A helical minibinder against a TetR-like protein from Streptomyces

The target was a TetR-like C-terminal domain-containing protein from Streptomyces, and the sequence used may represent just one domain of it.

Target sequence: MIAGGRLPRCRRNGTGIYRRWGNLEALLADVAITRLTTTSPTPDTGSLEGDLRTYAATAARDVAGPDGMAILRLAISLSNSGQPGLEARDAFLAERTRQLQAMLDRARDRGEHPPDVLQVLDLILSPMYIRILFGTGPLTPAYTDELVDRLLCLHTAAGGG

The binding site lay mainly on two helical stretches of the target, one running from L24 to R35 and the other from P66 to S81, with loop residues such as W21 alongside. It mixed hydrophobic side chains, including L24, L27, V31 and L74, with charged ones, including D30, R35, D67 and R73. The binder was a chain of 75 residues with three helices.

Starting binder sequence: MSEEELLEELEFEKILEELGKLLQKNFDSLEEMLEALKEFAKVVEEYDTPQAKTMRKIAEEVIEKGKKRAAAAAQ

Structure prediction before any mutation:
């Protein structure tokens, strides 16, 4: 209905039902996640190790590149933009987490024993972001492989592989 | 950090300030939001760094998506 000129307040988030035309924060997050998904799809190599190594290499390329850095800085701006911004950031992060979880679930469906999504985020992505945000070192292939080696070593020792 | 890299970082901080101002605005309509986005994209267009180009592309994609939603709502 357009005759009243007012849109109702909506509490749902991330579904496109928030408002008839959406809000700026949600549209920005949607475009950002679509671009990231297109440029950095989660891999499907047929093995957990292959997926983790490809994921880490792709993530390093993205966070070091202009698209990844611009999108990261956009996500930070959304974090500082009140409740609609926080909701948009959370929806963006939830979708990337879902994509990563789907990769790990494929490994489990193959009979492998994947780490938790949080372990991948903590041990692969977080150190990369620290290096890029603060300029503490490059994201070389040797470094990204070392991050995966550490994760696999810790995970194998804890649960068997 | 080279002088050029420092300048690029300072210029992108200006873009982020304008983005923050945009994100603080309240919009009464999709048309009002789209006009504000076009103004933001024009500001970003003044910068020629790779990150600025990506931010401009993001803004342009949001504008296009908003136009599609406006057209669909008019049906």
């Amino acid at each position: 209905m357009i005759a009243g000129g007012r849109l109702p307040r909506c509490r749902r988030n991330g579904t496109g039902i928030y408002r008839r035309w959406g809000n700026l924060e949600a549209l920005l997050a949607d475009v950002a996640i679509t671009r990231l998904t297109t440029t950095s799809p989660t891999p499907d190599t047929g093995s957990l190790e292959g997926d983790l190594r490809t994921y880490a290499a792709t993530a390093a390329r993205d966070v070091a590149g202009p698209d990844g850095m611009a999108i990261l800085r956009l996500a930070i701006s959304l974090s500082n933009s009140g409740q609609p911004g926080l909701e948009a950031r959370d929806a963006f992060l939830a979708e990337r987490t879902r994509q990563l979880q789907a990769m790990l679930d494929r490994a489990r469906d193959r009979g492998e024993h994947p780490p938790d999504v949080l372990q991948v985020l903590d041990l692969i992505l977080s150190p990369m972001y620290i290096r890029i945000l603060f300029g503490t070192g490059p994201l070389t292939p040797a470094y990204t492989d070392e991050l995966v080696d550490r994760l696999l070593c810790l995970h194998t020792a804890a649960g068997g592989g | 950090m080279s002088e050029e890299e420092l300048l690029e970082e300072l210029e992108f901080e200006k873009i982020l300030e304008e983005l923050g101002k945009l994100l603080q605005k309240n919009f009464d309509s999709l048309e009002e939001m789209l006009e504000a986005l076009k103004e933001f994209a024009k500001v970003v267009e003044e910068y020629d760094t790779p990150q600025a180009k990506t931010m401009r592309k993001i803004a342009e994609e949001v504008i296009e998506k908003g136009k599609k939603r406006a057209a669909a709502a008019a049906q």

Every structure and every effect on binding described here was calculated, and none was measured. Each mutant carried changes to the binder and was compared with the best design so far, initially the starting sequence.

The first mutant combined F12P and E61R, and predicted affinity decreased sharply. Binder F12, in the first helix, had rested against target A70 and R73, while E61, in the third, had touched target V31 and formed a salt bridge with R35. The mutant could not be placed reliably on the target. Proline tends to break a helix, and arginine would face a like charge, so either change could have been responsible.

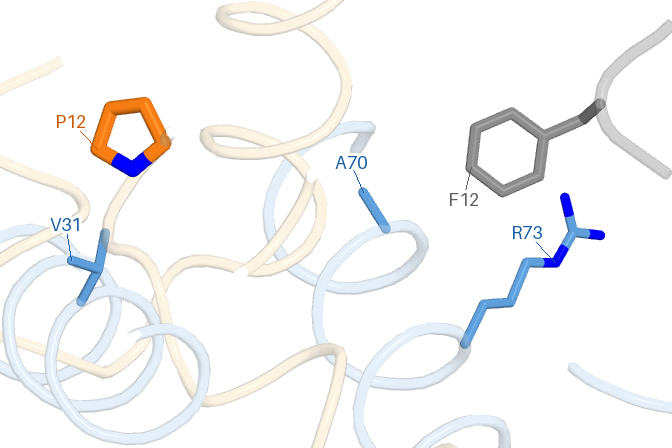
F12P overlaid on the earlier design's pose near target V31, A70 and R73, with the old side chain gray, the new one orange and target residues blue. Here and below, any dashes link polar atoms that lie close in one sampled model; only those that persist from model to model count as bonds in the text.

Q51S was strongly disfavored by the calculation. This glutamine in the third helix had lain against target P66 and M69 and hydrogen-bonded to R73. No dependable model of the complex emerged with serine, which is polar too but probably too short to span those neighbors.

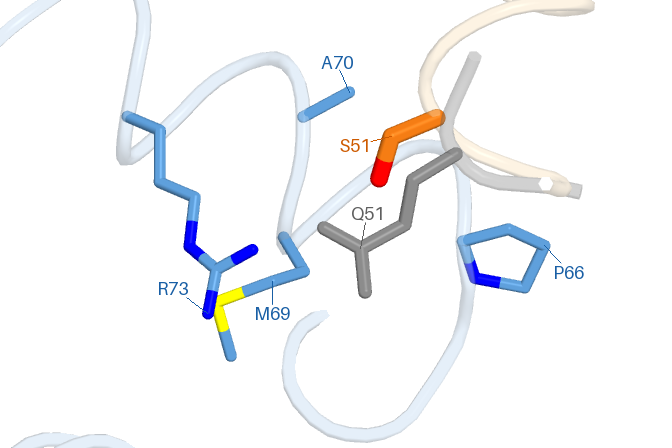
Q51S overlaid on the earlier pose, with target P66, M69, A70 and R73.

With Q24Y, the modelled interaction got much weaker. Binder Q24, in the first helix, had only grazed target N80 and S81, yet tyrosine left the binding geometry uncertain. Such marginal contacts did not explain so large an effect.

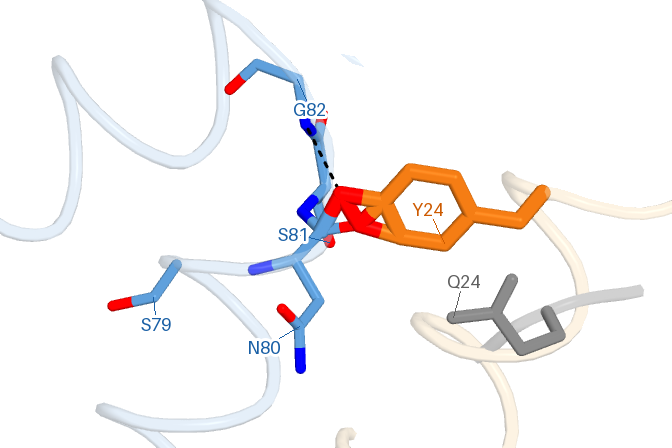
Q24Y beside target S79, N80, S81 and G82.

V62A came out ahead in the prediction. The valine, in the third helix, had sat against target L27, L28 and V31, whereas alanine touched only L27, and binder M33 also lost its contact with L27. The gain therefore came despite reduced contact. Alanine favors a helix more than branched valine does, and its small size may have let the helix settle more comfortably. This became the best design so far, and V62A was carried forward.

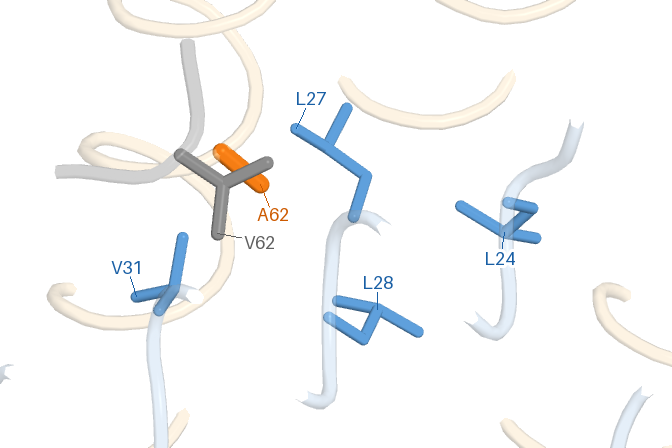
V62A among target L24, L27, L28 and V31.

Pairing L23W with I58V made predicted affinity far lower. Binder L23, at the end of the first helix, had nestled among target L24, E25, S77, L78 and S81, and I58, in the third, had met target V31, R35 and L74. The calculation found no convincing arrangement for the mutant. Tryptophan may have overfilled one spot or valine underfilled the other, but the two effects could not be separated.

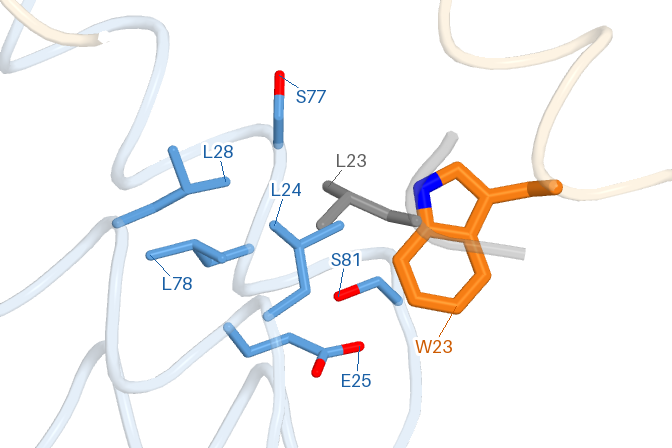
L23W overlaid on the earlier pose, with target L24, E25, L28, S77, L78 and S81.

R69K left predicted affinity essentially unchanged. In the best design so far, this arginine of the third helix only brushed target W21, and lysine similarly brushed W21 and L27. One long, positive side chain apparently served as well as another, and arginine was retained.

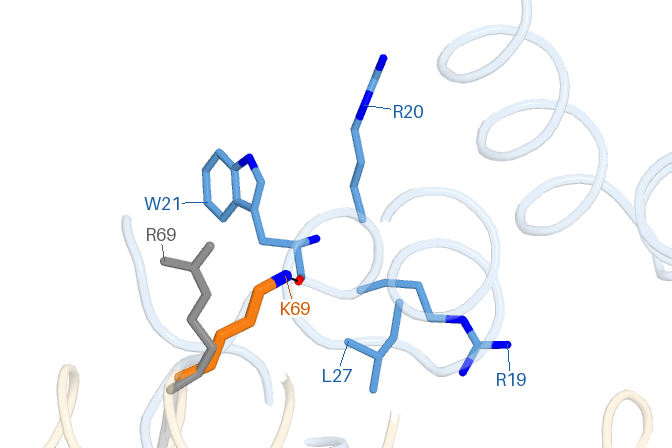
R69K near target R19, R20, W21 and L27.

L16I came out far behind in the prediction. The leucine, in the first helix, had leaned on target R73, and with isoleucine the binder's position became uncertain. Isoleucine is equally large and hydrophobic but branches closer to the backbone, which may have been awkward in this particular sequence. The old contact alone did not account for the size of the loss.

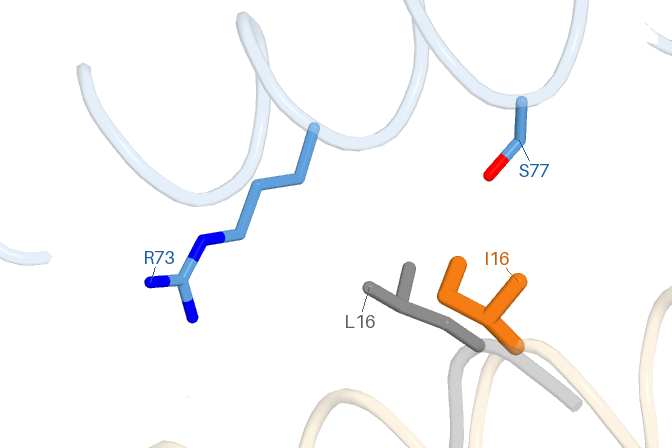
L16I overlaid on the earlier pose, with target R73 and S77.

The calculation neither favored nor disfavored E13N. Neither glutamate nor asparagine at this position in the first helix made lasting contact with the target, which was consistent with the charge mattering little in that pose. Glutamate stayed.

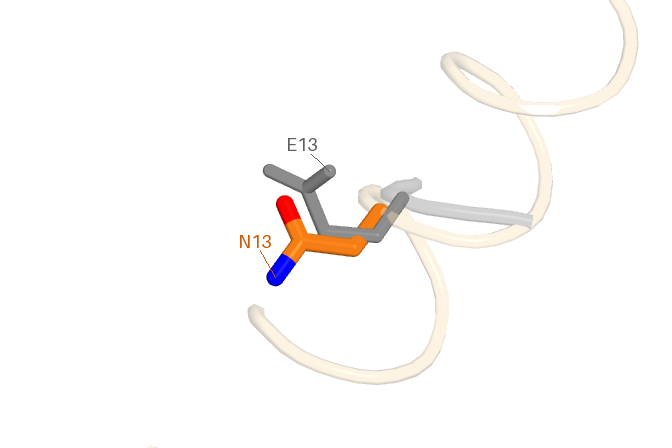
E13N, with no target residue close enough to be drawn.

When I58M and A62R were made together, predicted affinity decreased greatly. Both sites lay on the third helix, with I58 against target V31, R35 and L74, and A62 against L27. The mutant had no well-defined placement. A long, charged arginine seemed ill suited to a hydrophobic spot where alanine had outperformed valine, although the more flexible methionine could also have contributed.

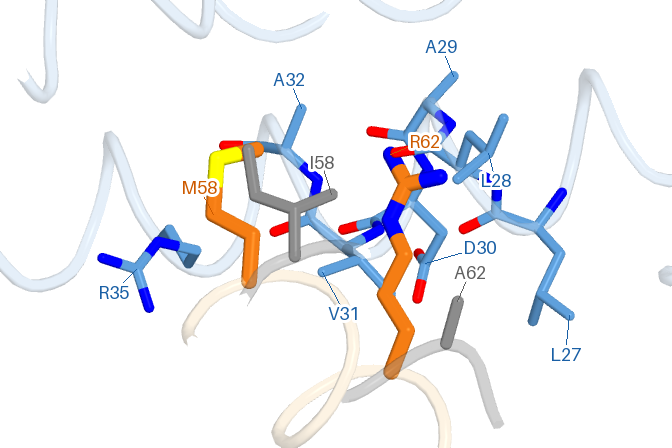
I58M and A62R overlaid on the earlier pose, with target L27, L28, D30, V31 and R35 among the residues drawn.

F12M alone made the modelled interaction much weaker. The phenylalanine ring had covered target A70 and R73, and methionine yielded no trustworthy complex. Hydrophobicity was apparently not enough here. A flat, rigid ring can lie along an arginine side chain in a way that a flexible chain does not easily reproduce.

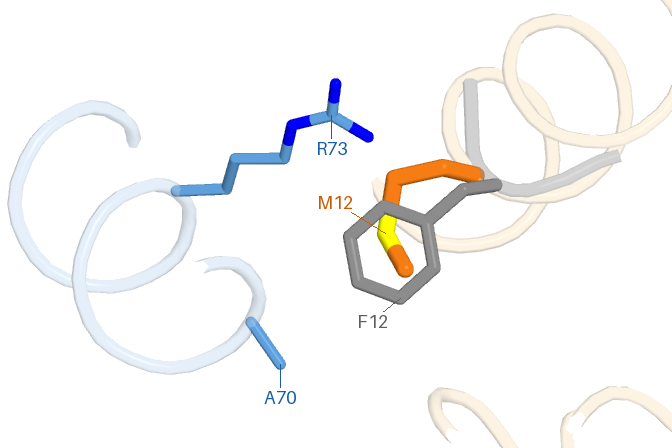
F12M overlaid on the earlier pose, with target A70 and R73.

L30Y together with K57E came out about level in the prediction. Binder L30, in the second helix, had no persistent target contact in the best design so far, while tyrosine reached target N23. In the third helix, K57 had just skimmed target R35, and glutamate turned that meeting of like charges into a salt bridge. The binder also shifted, bringing its M33 against target N23 and breaking the hydrogen bond from its Q51 to target R73. Gains and losses may have cancelled, and the pair was not adopted.

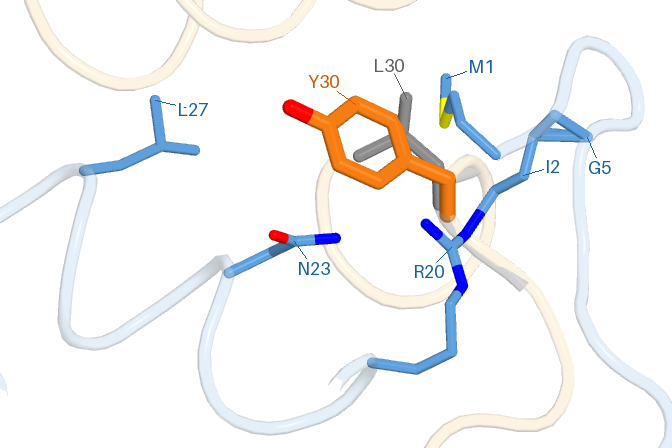
L30Y with the old binder overlaid on the new pose, near target M1, I2, G5, R20, N23 and L27.

For S2T, predicted affinity was far lower. Position 2 lay in the loop at the start of the binder and had no regular contact with the target, yet the mutant could not be positioned with any certainty. The contacts offered no explanation, a reason to be cautious about reading chemistry into every large predicted loss.

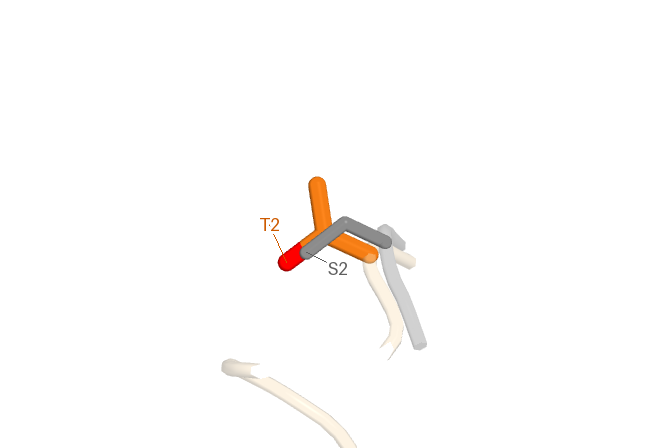
S2T overlaid on the earlier pose, with no target residue near enough to show.

The combination of L19I and R69F was heavily disfavored by the calculation. Binder L19, in the first helix, had fitted against target L74 and S77, and R69 had lightly touched target W21. No reliable bound structure resulted. Altered branching at 19 might have spoiled the fit, or position 69 might have needed the positive charge that lysine had preserved. The pairing left this open.

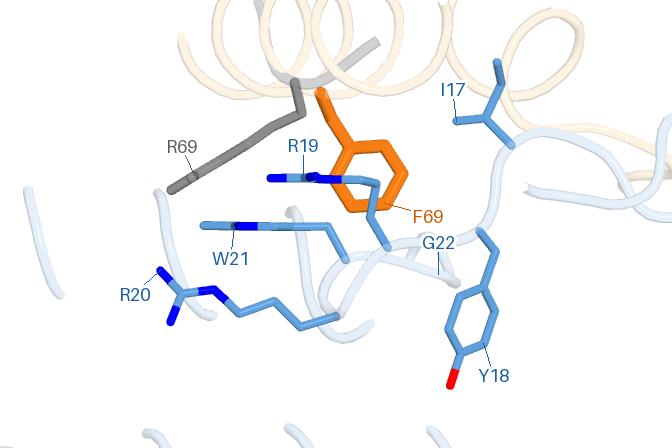
R69F overlaid on the earlier pose, with target I17, Y18, R19, R20, W21 and G22.

With L16I and K57E combined, predicted affinity increased. Isoleucine lay against target R73 as leucine had, and E57 replaced lysine's glancing contact with target R35 by a salt bridge. Elsewhere, binder E13 took over from E9 as the salt-bridge partner of target R73, binder M55 gained contact with target A70, and binder Q51 lost its hydrogen bond to R73.

Since L16I alone had fared so poorly, adding K57E made the difference in that background, plausibly by replacing repulsion with attraction. K57E was never tested by itself, however, and had brought no net gain alongside L30Y, so whether isoleucine helped or was merely tolerated remained unknown. Both changes joined V62A in the best design so far.

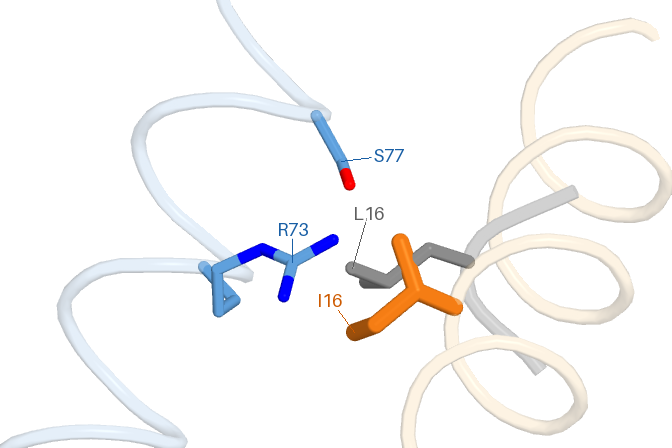
L16I beside target R73 and S77.

I58K made the modelled interaction far weaker. The isoleucine had been pressed against target V31 and R35, and lysine gave no credible placement. It would put a positive charge beside both a hydrophobic side chain and an arginine. Valine and methionine here had also appeared only in much poorer mutants, though with other changes, so shape may have mattered as well as charge.

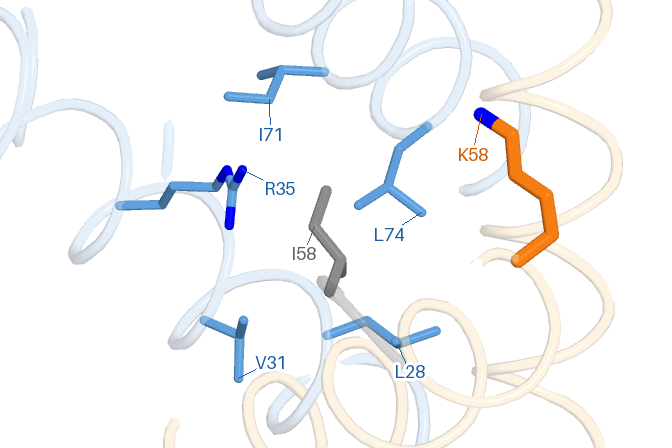
I58K overlaid on the earlier pose, with target L28, V31, R35, I71 and L74.

A mutant carrying F12M and L19F came out well behind in the prediction. Methionine kept the contact with target R73 but lost the one with A70. Phenylalanine at 19 retained target L74 and S77 and also reached L28. Binder K65 gained a hydrogen bond to target T34, while the salt bridge from binder E13 to target R73 disappeared. The new contacts evidently did not compensate. F12M had been damaging on its own in an earlier background, so L19F could not be judged from this pair.

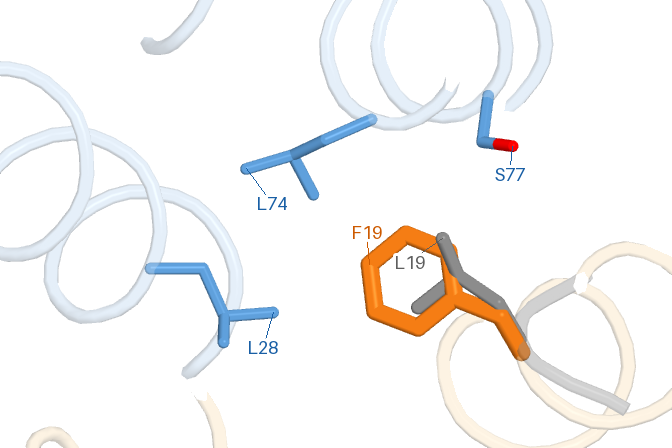
L19F among target L28, L74 and S77.

Predicted affinity dropped steeply with D28L and Q51W. Binder D28, in the loop after the first helix, had made fleeting contact with target R19, and leucine made no lasting contact. Tryptophan at 51 lay on target A70, whereas glutamine had lain on P66. The binder moved, and its F12, E13 and R69 lost their interactions with target A70, R73 and W21, respectively. The bulky ring may have displaced it, although removing the aspartate could also have mattered.

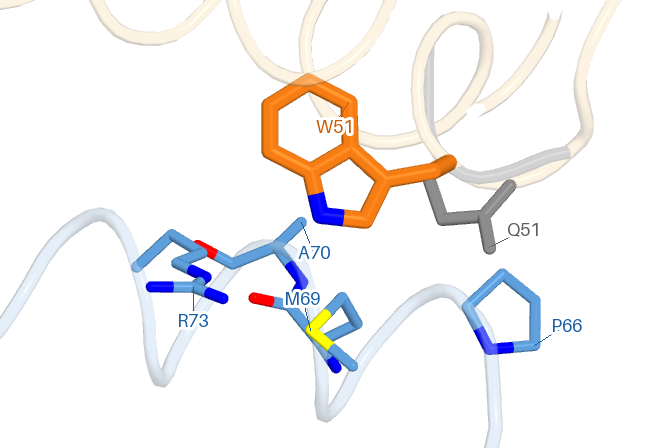
Q51W near target P66, M69, A70 and R73.

S29K with L30F was strongly disfavored by the calculation. Binder S29, in the loop before the second helix, had no sustained target contact, while L30 by now rested on target W21. The mutant's binding mode was unresolved. Tyrosine at 30 had been tolerated in another pair, so an aromatic ring alone was not an obvious explanation. Serine often caps the start of a helix, and losing it may have played a part.

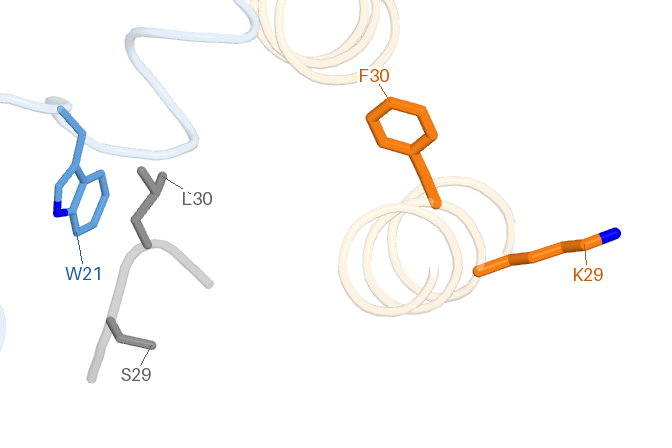
S29K and L30F overlaid on the earlier pose, with target W21.

E61A made predicted affinity much lower. The glutamate had both touched target V31 and paired with R35, and with alanine the complex could not be modelled convincingly. Alanine lacks both the reach and the charge, and neighboring binder E57 apparently could not stand in. The earlier result for the mutant containing E61R also fitted a preference for an acid here.

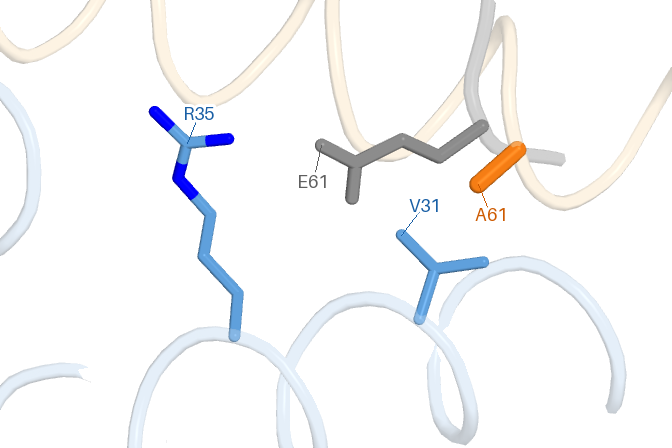
E61A overlaid on the earlier pose, with target V31 and R35.

The best design overall carried L16I, K57E and V62A. Its predicted affinity was far higher than that of the starting design, and its interface was modelled with confidence.

Final binder sequence: MSEEELLEELEFEKIIEELGKLLQKNFDSLEEMLEALKEFAKVVEEYDTPQAKTMREIAEEAIEKGKKRAAAAAQ

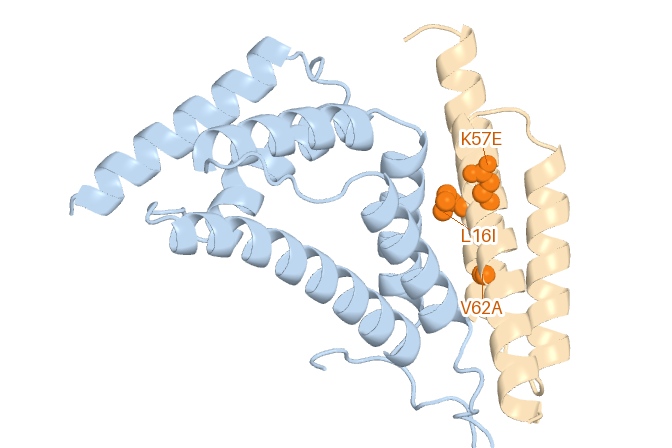
The whole final complex, with the target pale blue, the binder pale orange and the side chains that differ from the start shown as orange spheres.

On the binder's third helix, the predictions favored acids at 57 and 61 facing target R35, isoleucine at 58 against V31, and a small alanine at 62 against L27. Glutamine at 51 suited the spot by target P66, even without its hydrogen bond to R73. On the first helix they favored phenylalanine at 12 over target A70 and R73, with an aliphatic side chain at 16, where isoleucine succeeded only in company with E57. Leucines at 19 and 23 covered the patch around target L74, S77 and L78, though they were only ever changed in pairs with other positions.

The final model also placed binder L22, F27, M33 and L37 around target L24, hydrogen-bonded binder T54 to target D67, and paired binder K65 and R69 with target D30. Of these positions only 69 was varied, and lysine was tolerated there. The predictions argued against positive charge near target R35, losing the ring at binder position 12, and shortening 51 or 61, and less directly against bulk at 23, 51 or 62. They favored matching shape and charge over simply adding contact.